Interviewer: How does a binder satisfy both an exposed strand, whose backbone needs hydrogen bonds, and a neighbouring helix that mixes greasy and polar side chains? That is the problem at this site on a TonB C-terminal domain-containing protein from Flavobacteriaceae.

The target sequence is: MKKAISVICILLFCSCNYFEKQKIHATDELIQERLDSLDTSTIDKYPIFNKDCEQLDHDLTAEKYCFITSLSTYIGNSLFENKLVLENELDTTFQVAIEISDSGKVTIISFTIDAILKENIPQIEQLVQQSIDQLPEVQPALKKIQSGELVPVKTHFIIPIRVVAKVTDN

The starting minibinder, 85 residues long, is: MKIKDLVKEILEDQKEEVKKLKDKDEDPKYPALIIAYKKGKIYPLFLNVLFDKKTGKIKLFDANFLGDDFTDEDIKEVIEVVENA

Co-folded model of the target and the binder:
């Protein structure tokens, strides 16, 4: 009787260790899957708000460029529809940091604008904000998780805009 | 300096800036906004171009010639500069 009880306890002990290892492994996979959904360095679909960009399935690079150029067009049009008068020559780049939520909400996080550009276009931040406010409905970026499901993810973009004002002869 | 020559100078300068970017860290294909003006008149020109590292070419995605004095020849010349850059 005592030897049989000892053998049963040893087998139960081995089974407990096996289940604990399997539980730990499954938890690590679930944690890694959630971390992958938060990692925006690798996305499977870029945000879309321009209908022309919807035709670019299977070409992630073309999707990226279509999104970036569409966004830059909205910003550029807002800057120039107001018929700015520039008294000074300049050649400088400003940056707009933008967040797009997993629901498609677009928010300006920050501007990087040198003093010369802001002196020449004091309304530049307001004009860029107006362009963002006029965006049509934005589809968020998508990421494929380990299950194969595409889930919406938050993304960040830095949009550089080079402003060159030079005197020309014609 | 004609508007086409200014655009060519700007695009050549932008190519040099793109060469400084690391392949791993940044996308060398950045949109550019280009404004040109003549003294006493404003010739707003928006060019949305990307530098395609794969082909070594510039792709033009949008052009707005918003000045009142852009001729058809000015427009044609600028487009040719961008397409041949």
């Amino acid at each position: 009787m005592k030897k049989a009880i000892s053998v049963i306890c040893i087998l139960l002990f081995c089974s407990c260790n096996y289940f604990e290892k399997q539980k730990i492994h499954a938890t690590d996979e679930l944690i890694q899957e959630r971390l992958d959904s938060l990692d925006t360095s690798t996305i499977d679909k870029y945000p879309i708000f321009n209908k022309d960009c919807e035709q670019l399935d299977h070409d992630l690079t073309a999707e990226k460029y279509c999104f970036i150029t569409s966004l830059s067009t909205y910003i550029g049009n807002s800057l120039f529809e107001n018929k700015l008068v520039l008294e000074n020559e300049l050649d400088t780049t400003f940056q707009v940091a933008i967040e797009i939520s997993d629901s498609g909400k677009v928010t300006i996080i920050s501007f990087t604008i040198d003093a010369i550009l802001k002196e020449n276009i004091p309304q530049i931040e307001q004009l860029v904000q107006q362009s963002i406010d006029q965006l049509p409905e934005v589809q968020p970026a998508l990421k494929k998780i380990q299950s194969g499901e595409l889930v919406p993810v938050k993304t960040h973009f830095i949009i550089p805009i080079r402003v060159v004002a030079k005197v020309t002869d014609n | 300096m004609k508007i086409k020559d200014l655009v060519k100078e700007i695009l050549e300068d932008q190519k040099e800036e793109v060469k400084k970017l690391k392949d791993k860290d940044e996308d060398p294909k950045y949109p550019a906004l280009i404004i040109a003006y003549k003294k006493g008149k404003i010739y707003p020109l928006f060019l949305n171009v990307l530098f395609d590292k794969k082909t070594g070419k510039i792709k033009l995605f949008d052009a707005n010639f918003l000045g009142d004095d852009f001729t058809d020849e000015d427009i044609k010349e600028v487009i040719e500069v961008v397409e041949n850059a």

Designer: The binder pairs its first strand with the target's, around target R162 and V164, and lays its sheet against the helix. All structures and binding outcomes here are computed, not measured. Each candidate is compared with the parent, the best design so far.

Interviewer: The first edit is V to G at position 18, in the binder's first helix, with no steady target contact. Is the target predicted to be bound less tightly?

Designer: No, more tightly, by prediction, so this becomes the parent. Glycine makes no steady contact either, but the binder shifts and its first strand gains backbone hydrogen bonds to target R162 and V164. Better pairing may explain the gain.

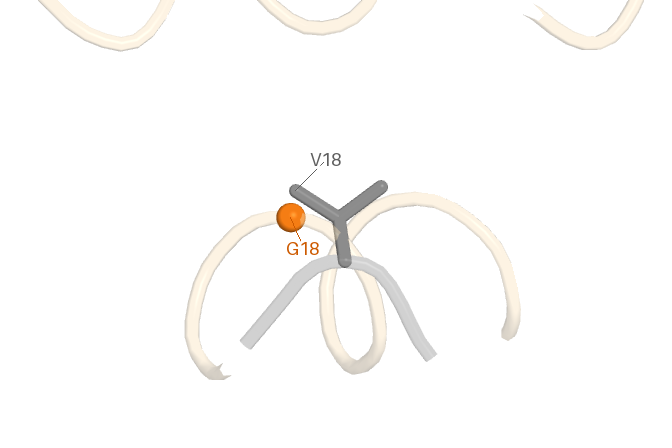
V to G at position 18, old side chain gray and new orange, with no target residue (otherwise blue) near enough to draw. Throughout, dashed lines are the polar contacts of just the one model drawn; the text counts only contacts that most of the models share.

Interviewer: Next come K to L at position 29 and F to Y at position 61, both in the sheet. The lysine grazes target P160, and the phenylalanine rests on target T69. Does the pair weaken the predicted interaction?

Designer: No, the modelled interaction tightens, and both edits stay. Leucine meets target I68 and T69, while tyrosine covers target Y65 and T69. Burying more of the helix probably helps, though neither edit can take the credit alone.

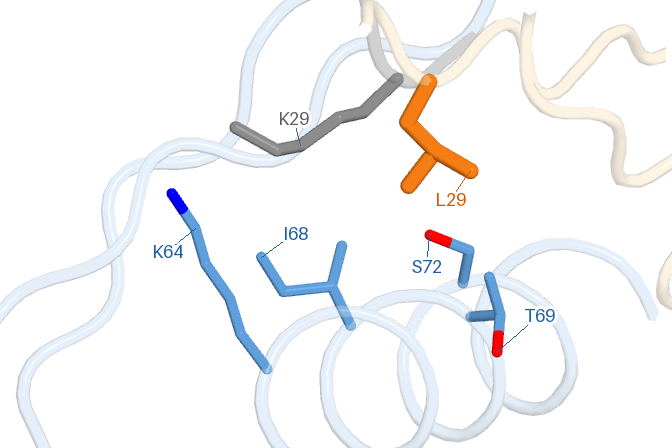
K to L at position 29, with target K64, I68, T69 and S72.

Interviewer: Does Y to K at position 37 improve computed affinity? This first-strand tyrosine touches target V167 and pairs its backbone with target K166 and T168.

Designer: Yes, predicted affinity improves, and the edit is kept. Lysine preserves those contacts and adds hydrogen bonds to target T168 and the backbone of target L86, plausibly securing this end of the strand.

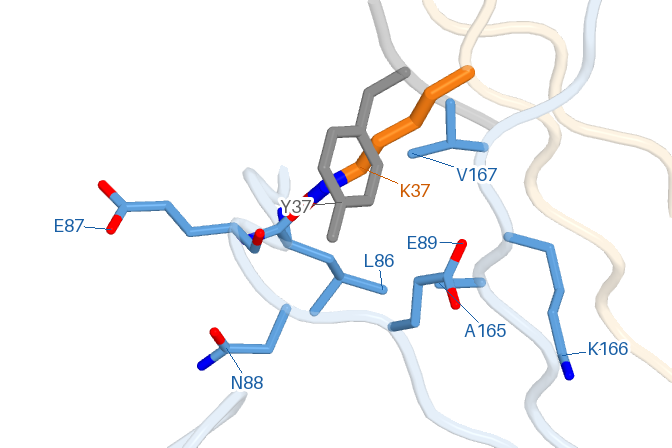
Y to K at position 37, with target residues including L86, K166 and V167.

Interviewer: In the binder's first helix, L6 lies against target K166 and T168. Is binding expected to be looser after L to Q at position 6?

Designer: Yes, far looser in the prediction, so the parent stands. Glutamine only skims those residues, and the pose moves. A polar amide seems a poor substitute for leucine against their carbon atoms.

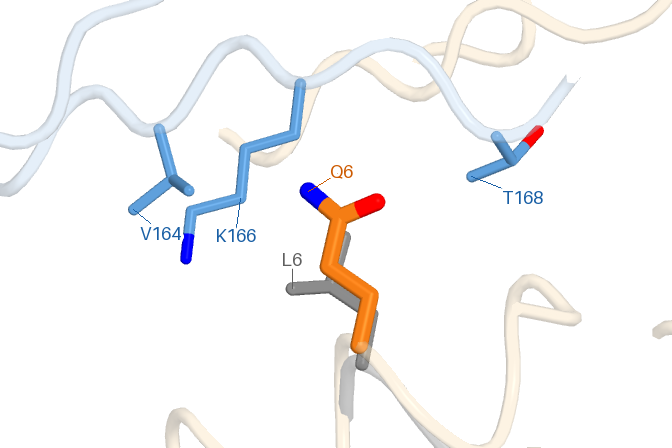
L to Q at position 6, with target V164, K166 and T168.

Interviewer: Does P to G at position 44 weaken the modelled interaction? That second-strand proline sits on target F80.

Designer: No, the computed interaction tightens, and glycine carries forward. It hardly reaches target F80, but binder I42 now does, and binder Y61 gains a hydrogen bond to the backbone of target C66. Proline suits strands poorly, so removing it may let the sheet settle.

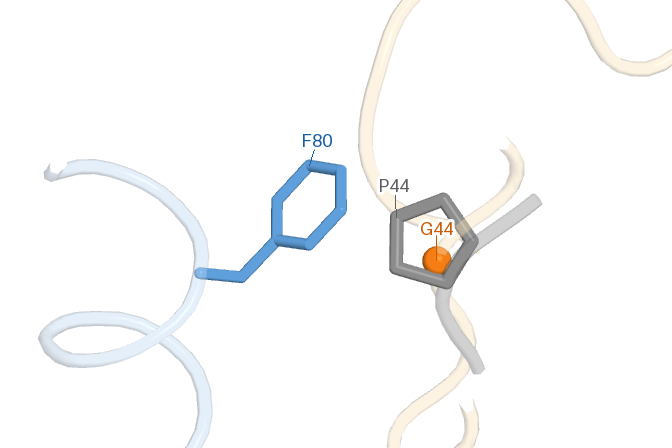
P to G at position 44, with target F80.

Interviewer: Does K to G at position 39, a loop residue that brushes target D169, improve expected affinity?

Designer: No, predicted affinity is about steady, and the parent stays. Glycine has no lasting contact, suggesting that the lysine's touch contributes little.

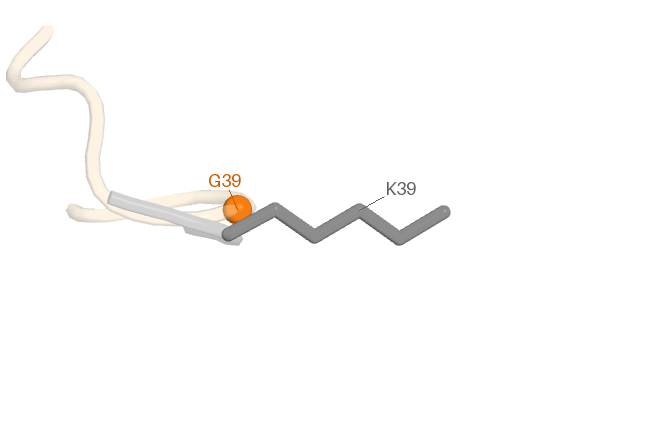
K to G at position 39, with no target residue close enough to draw.

Interviewer: Is the target expected to be held less tightly if that same lysine beside target D169 changes differently, K to T at position 39?

Designer: Yes, much less tightly, by prediction, so the edit is dropped. Threonine also lacks steady contact. Elsewhere, binder I42 loses target F80, and binder F46 loses target I161. The local contacts do not explain why threonine and glycine differ.

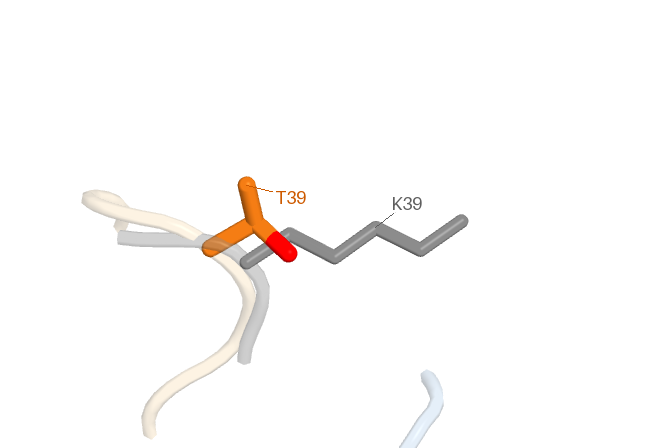
K to T at position 39, with no target residue in drawing range.

Interviewer: Take A to Y at position 32 with N to Q at position 48, both in the sheet. The alanine grazes target R162; the asparagine touches target T69 and hydrogen-bonds to target S72 and T73. Does this weaken the predicted interaction?

Designer: Yes, the modelled interaction weakens greatly, and neither is kept. Tyrosine leans on target R162. Glutamine keeps target T73 but trades the S72 bond for one to T69's backbone, and binder Y61 loses packing against target C66. Either larger side chain might disturb the fit.

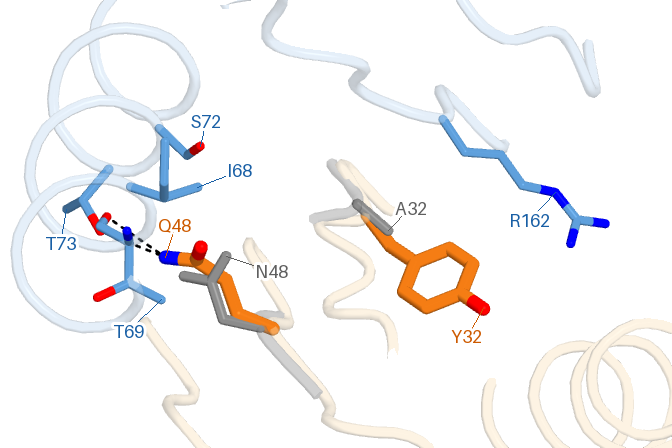
N to Q at position 48 and A to Y at position 32, with target T69, S72, T73 and R162.

Interviewer: Does F to M at position 46 improve modelled affinity? This second-strand ring spans target S72, T73, G76 and I161.

Designer: No, expected affinity holds about level, so the parent remains. Methionine retains target S72 and T73, while binder L33 picks up target G76, perhaps compensating for the missing ring.

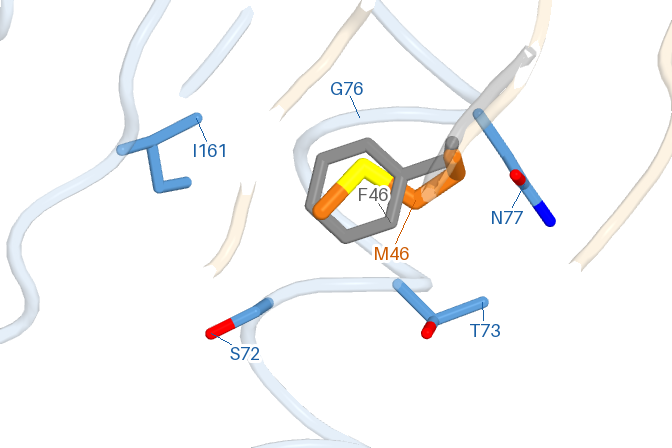
F to M at position 46, with target S72, T73, G76 and I161.

Interviewer: Now I to H at position 35 and N to M at position 64. The isoleucine, on the paired strand, contacts target L86 and A165; the third-strand asparagine just reaches target T73 and N77. Will computed binding be looser?

Designer: Yes, predicted binding is far looser, and both are discarded. Histidine keeps the pairing and bonds to the backbone of target L84, while methionine meets target N77 and F80. However, binder I42 loses target F80. A polar ring in a greasy spot, or crowding by methionine, could be responsible.

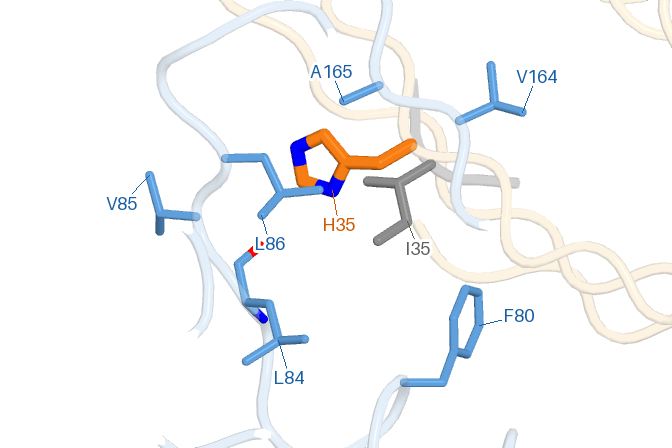
I to H at position 35, with target residues including F80, L84, L86 and A165.

Interviewer: Another candidate combines L to I at position 21, A to I at position 32 and F to M at position 46. The loop leucine has no steady contact, the alanine grazes target R162, and the phenylalanine bridges the target's helix and I161. Does it weaken the predicted interaction?

Designer: No, the computed interaction tightens, and all three enter the parent. Binder I32 lies along target R162, which gains a hydrogen bond from binder Q14. Binder M46 holds target S72 and T73, and position 21 stays clear. Since methionine alone changes little, support for the arginine is a plausible cause, though not an isolated one.

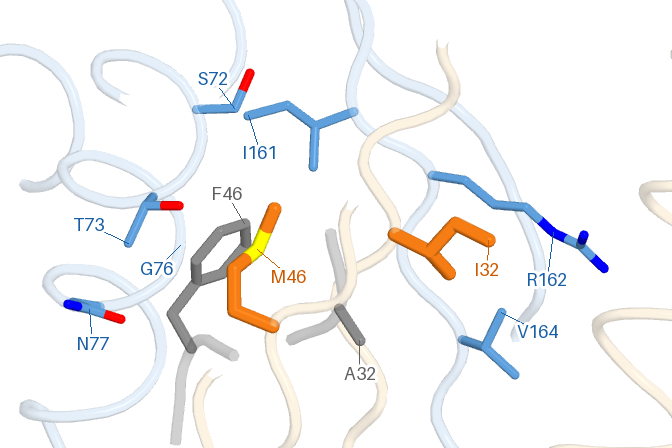
F to M at position 46 and A to I at position 32, with target residues including S72, T73 and R162.

Interviewer: Binder L29 now touches target Y65, I68 and T69. Does L to F at position 29 improve computed affinity?

Designer: No, predicted affinity is essentially unchanged, and leucine stays. The ring keeps target Y65 and I68 as the pose shifts, so either hydrophobic side chain seems to serve.

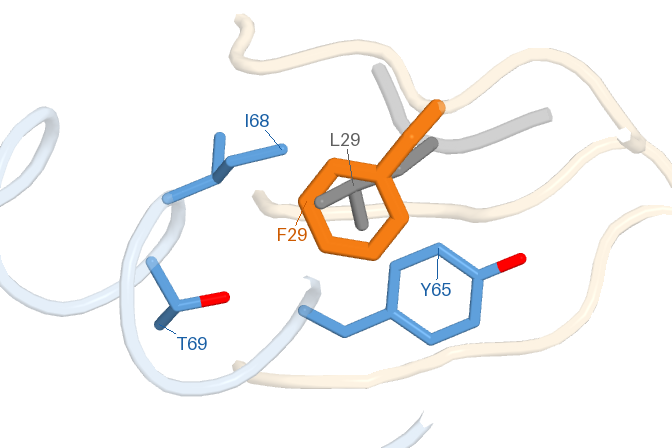
L to F at position 29, with target Y65, I68 and T69.

Interviewer: Is the target predicted to be bound less tightly after L to Q at position 33? This leucine contacts target G76 and L79 while its backbone pairs with the target strand.

Designer: Yes, less tightly as modelled, so the parent stands. Glutamine keeps the pairing and target G76 but loses L79, a nonpolar partner that probably suits leucine better.

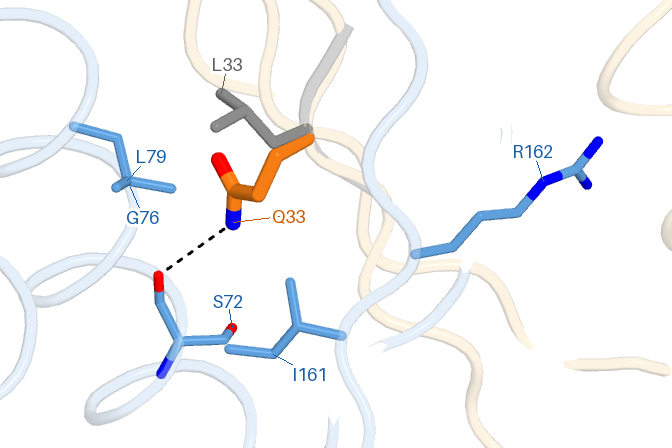
L to Q at position 33, with target residues including G76, L79 and R162.

Interviewer: Does I to E at position 42 weaken the modelled interaction? That second-strand isoleucine rests against target F80.

Designer: No, the predicted interaction is essentially unaffected, and the edit is not adopted. Glutamate only skirts target F80, L84, V85 and L86. This position may be exposed enough to tolerate a charge.

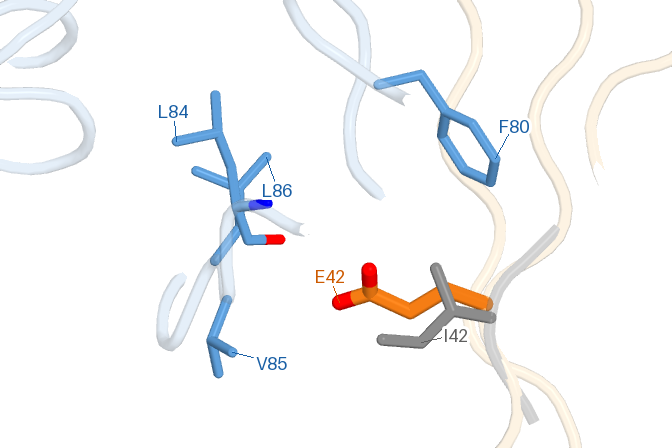
I to E at position 42, with target F80, L84, V85 and L86.

Interviewer: Consider I to Y at position 10, in the helix, with P to R at position 31, in the first strand. The old residues touch target V164 and S72 respectively, and both backbones bond to target R162. Is affinity expected to improve?

Designer: No, computed affinity drops, and neither stays. Tyrosine adds a hydrogen bond to target K166, and arginine reaches target I68, P160 and I161. But binder M46 and N48 both lose target T73, which may outweigh those additions.

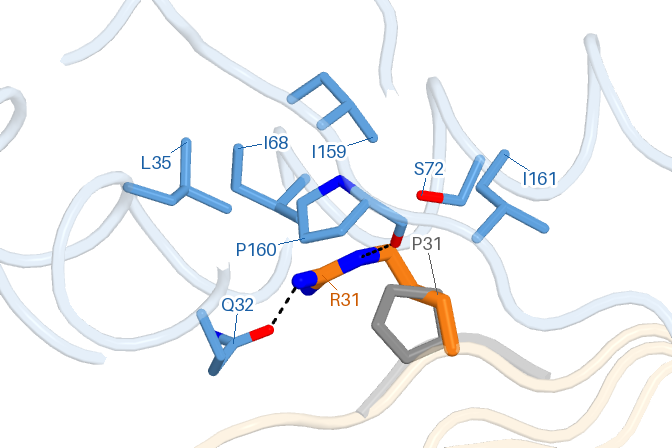
P to R at position 31, the old binder laid onto the new pose, with target residues including I68, S72, P160 and I161.

Interviewer: What of D to E at position 13 with K to F at position 39? The helical aspartate forms a salt bridge with target R162 near the like-charged target D91; the lysine's backbone bonds to target D169. Will modelled binding be looser?

Designer: No, about equally tight by prediction, so the parent is retained. Glutamate keeps both the attraction and the likely repulsion. Phenylalanine keeps the backbone bond and leans on target D169, apparently to little effect.

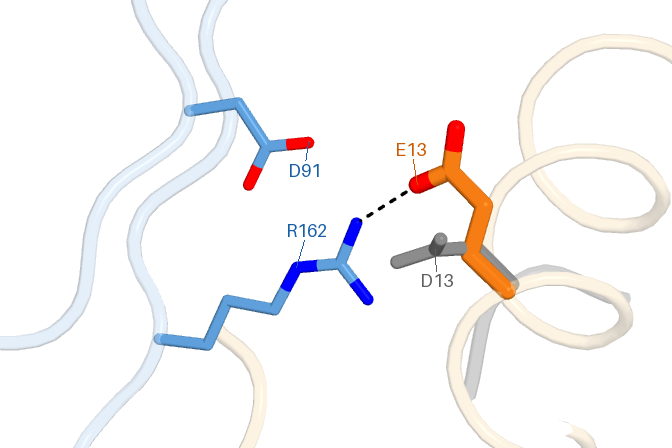
D to E at position 13, with target D91 and R162.

Interviewer: Which design is best overall?

Designer: The candidate that adds I21, I32 and M46 to the binder's earlier G18, L29, Y61, K37 and G44. It is predicted to bind far better than the start, with a confidently modelled interface.

Its sequence is: MKIKDLVKEILEDQKEEGKKIKDKDEDPLYPILIIAKKKGKIYGLMLNVLFDKKTGKIKLYDANFLGDDFTDEDIKEVIEVVENA

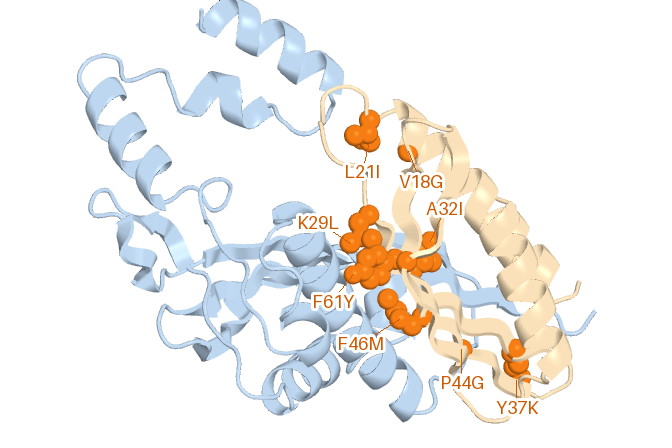
The final complex, target pale blue and binder pale orange, with side chains that differ from the start as orange spheres.

Interviewer: What does this target want from a binder?

Designer: The predictions favor backbone pairing from binder positions 31, 33, 35 and 37 to target R162, V164, K166 and T168, with lysine preferred to tyrosine at 37. They favor leucine at binder positions 6 and 33, and glycine over proline at 44. Against the target helix, the favored binder has hydrophobic side chains at 29 and 46, tyrosine at 61 and a short amide at 48. Around target R162, it offers an acid at 13, glutamine at 14 and isoleucine at 32.

Binder position 42 is more forgiving. The predictions disfavor glutamine at 6 or 33, threonine at 39, and the binder pairs Y32 with Q48, H35 with M64, and Y10 with R31. Each of those pairs gains new contacts while giving up existing ones.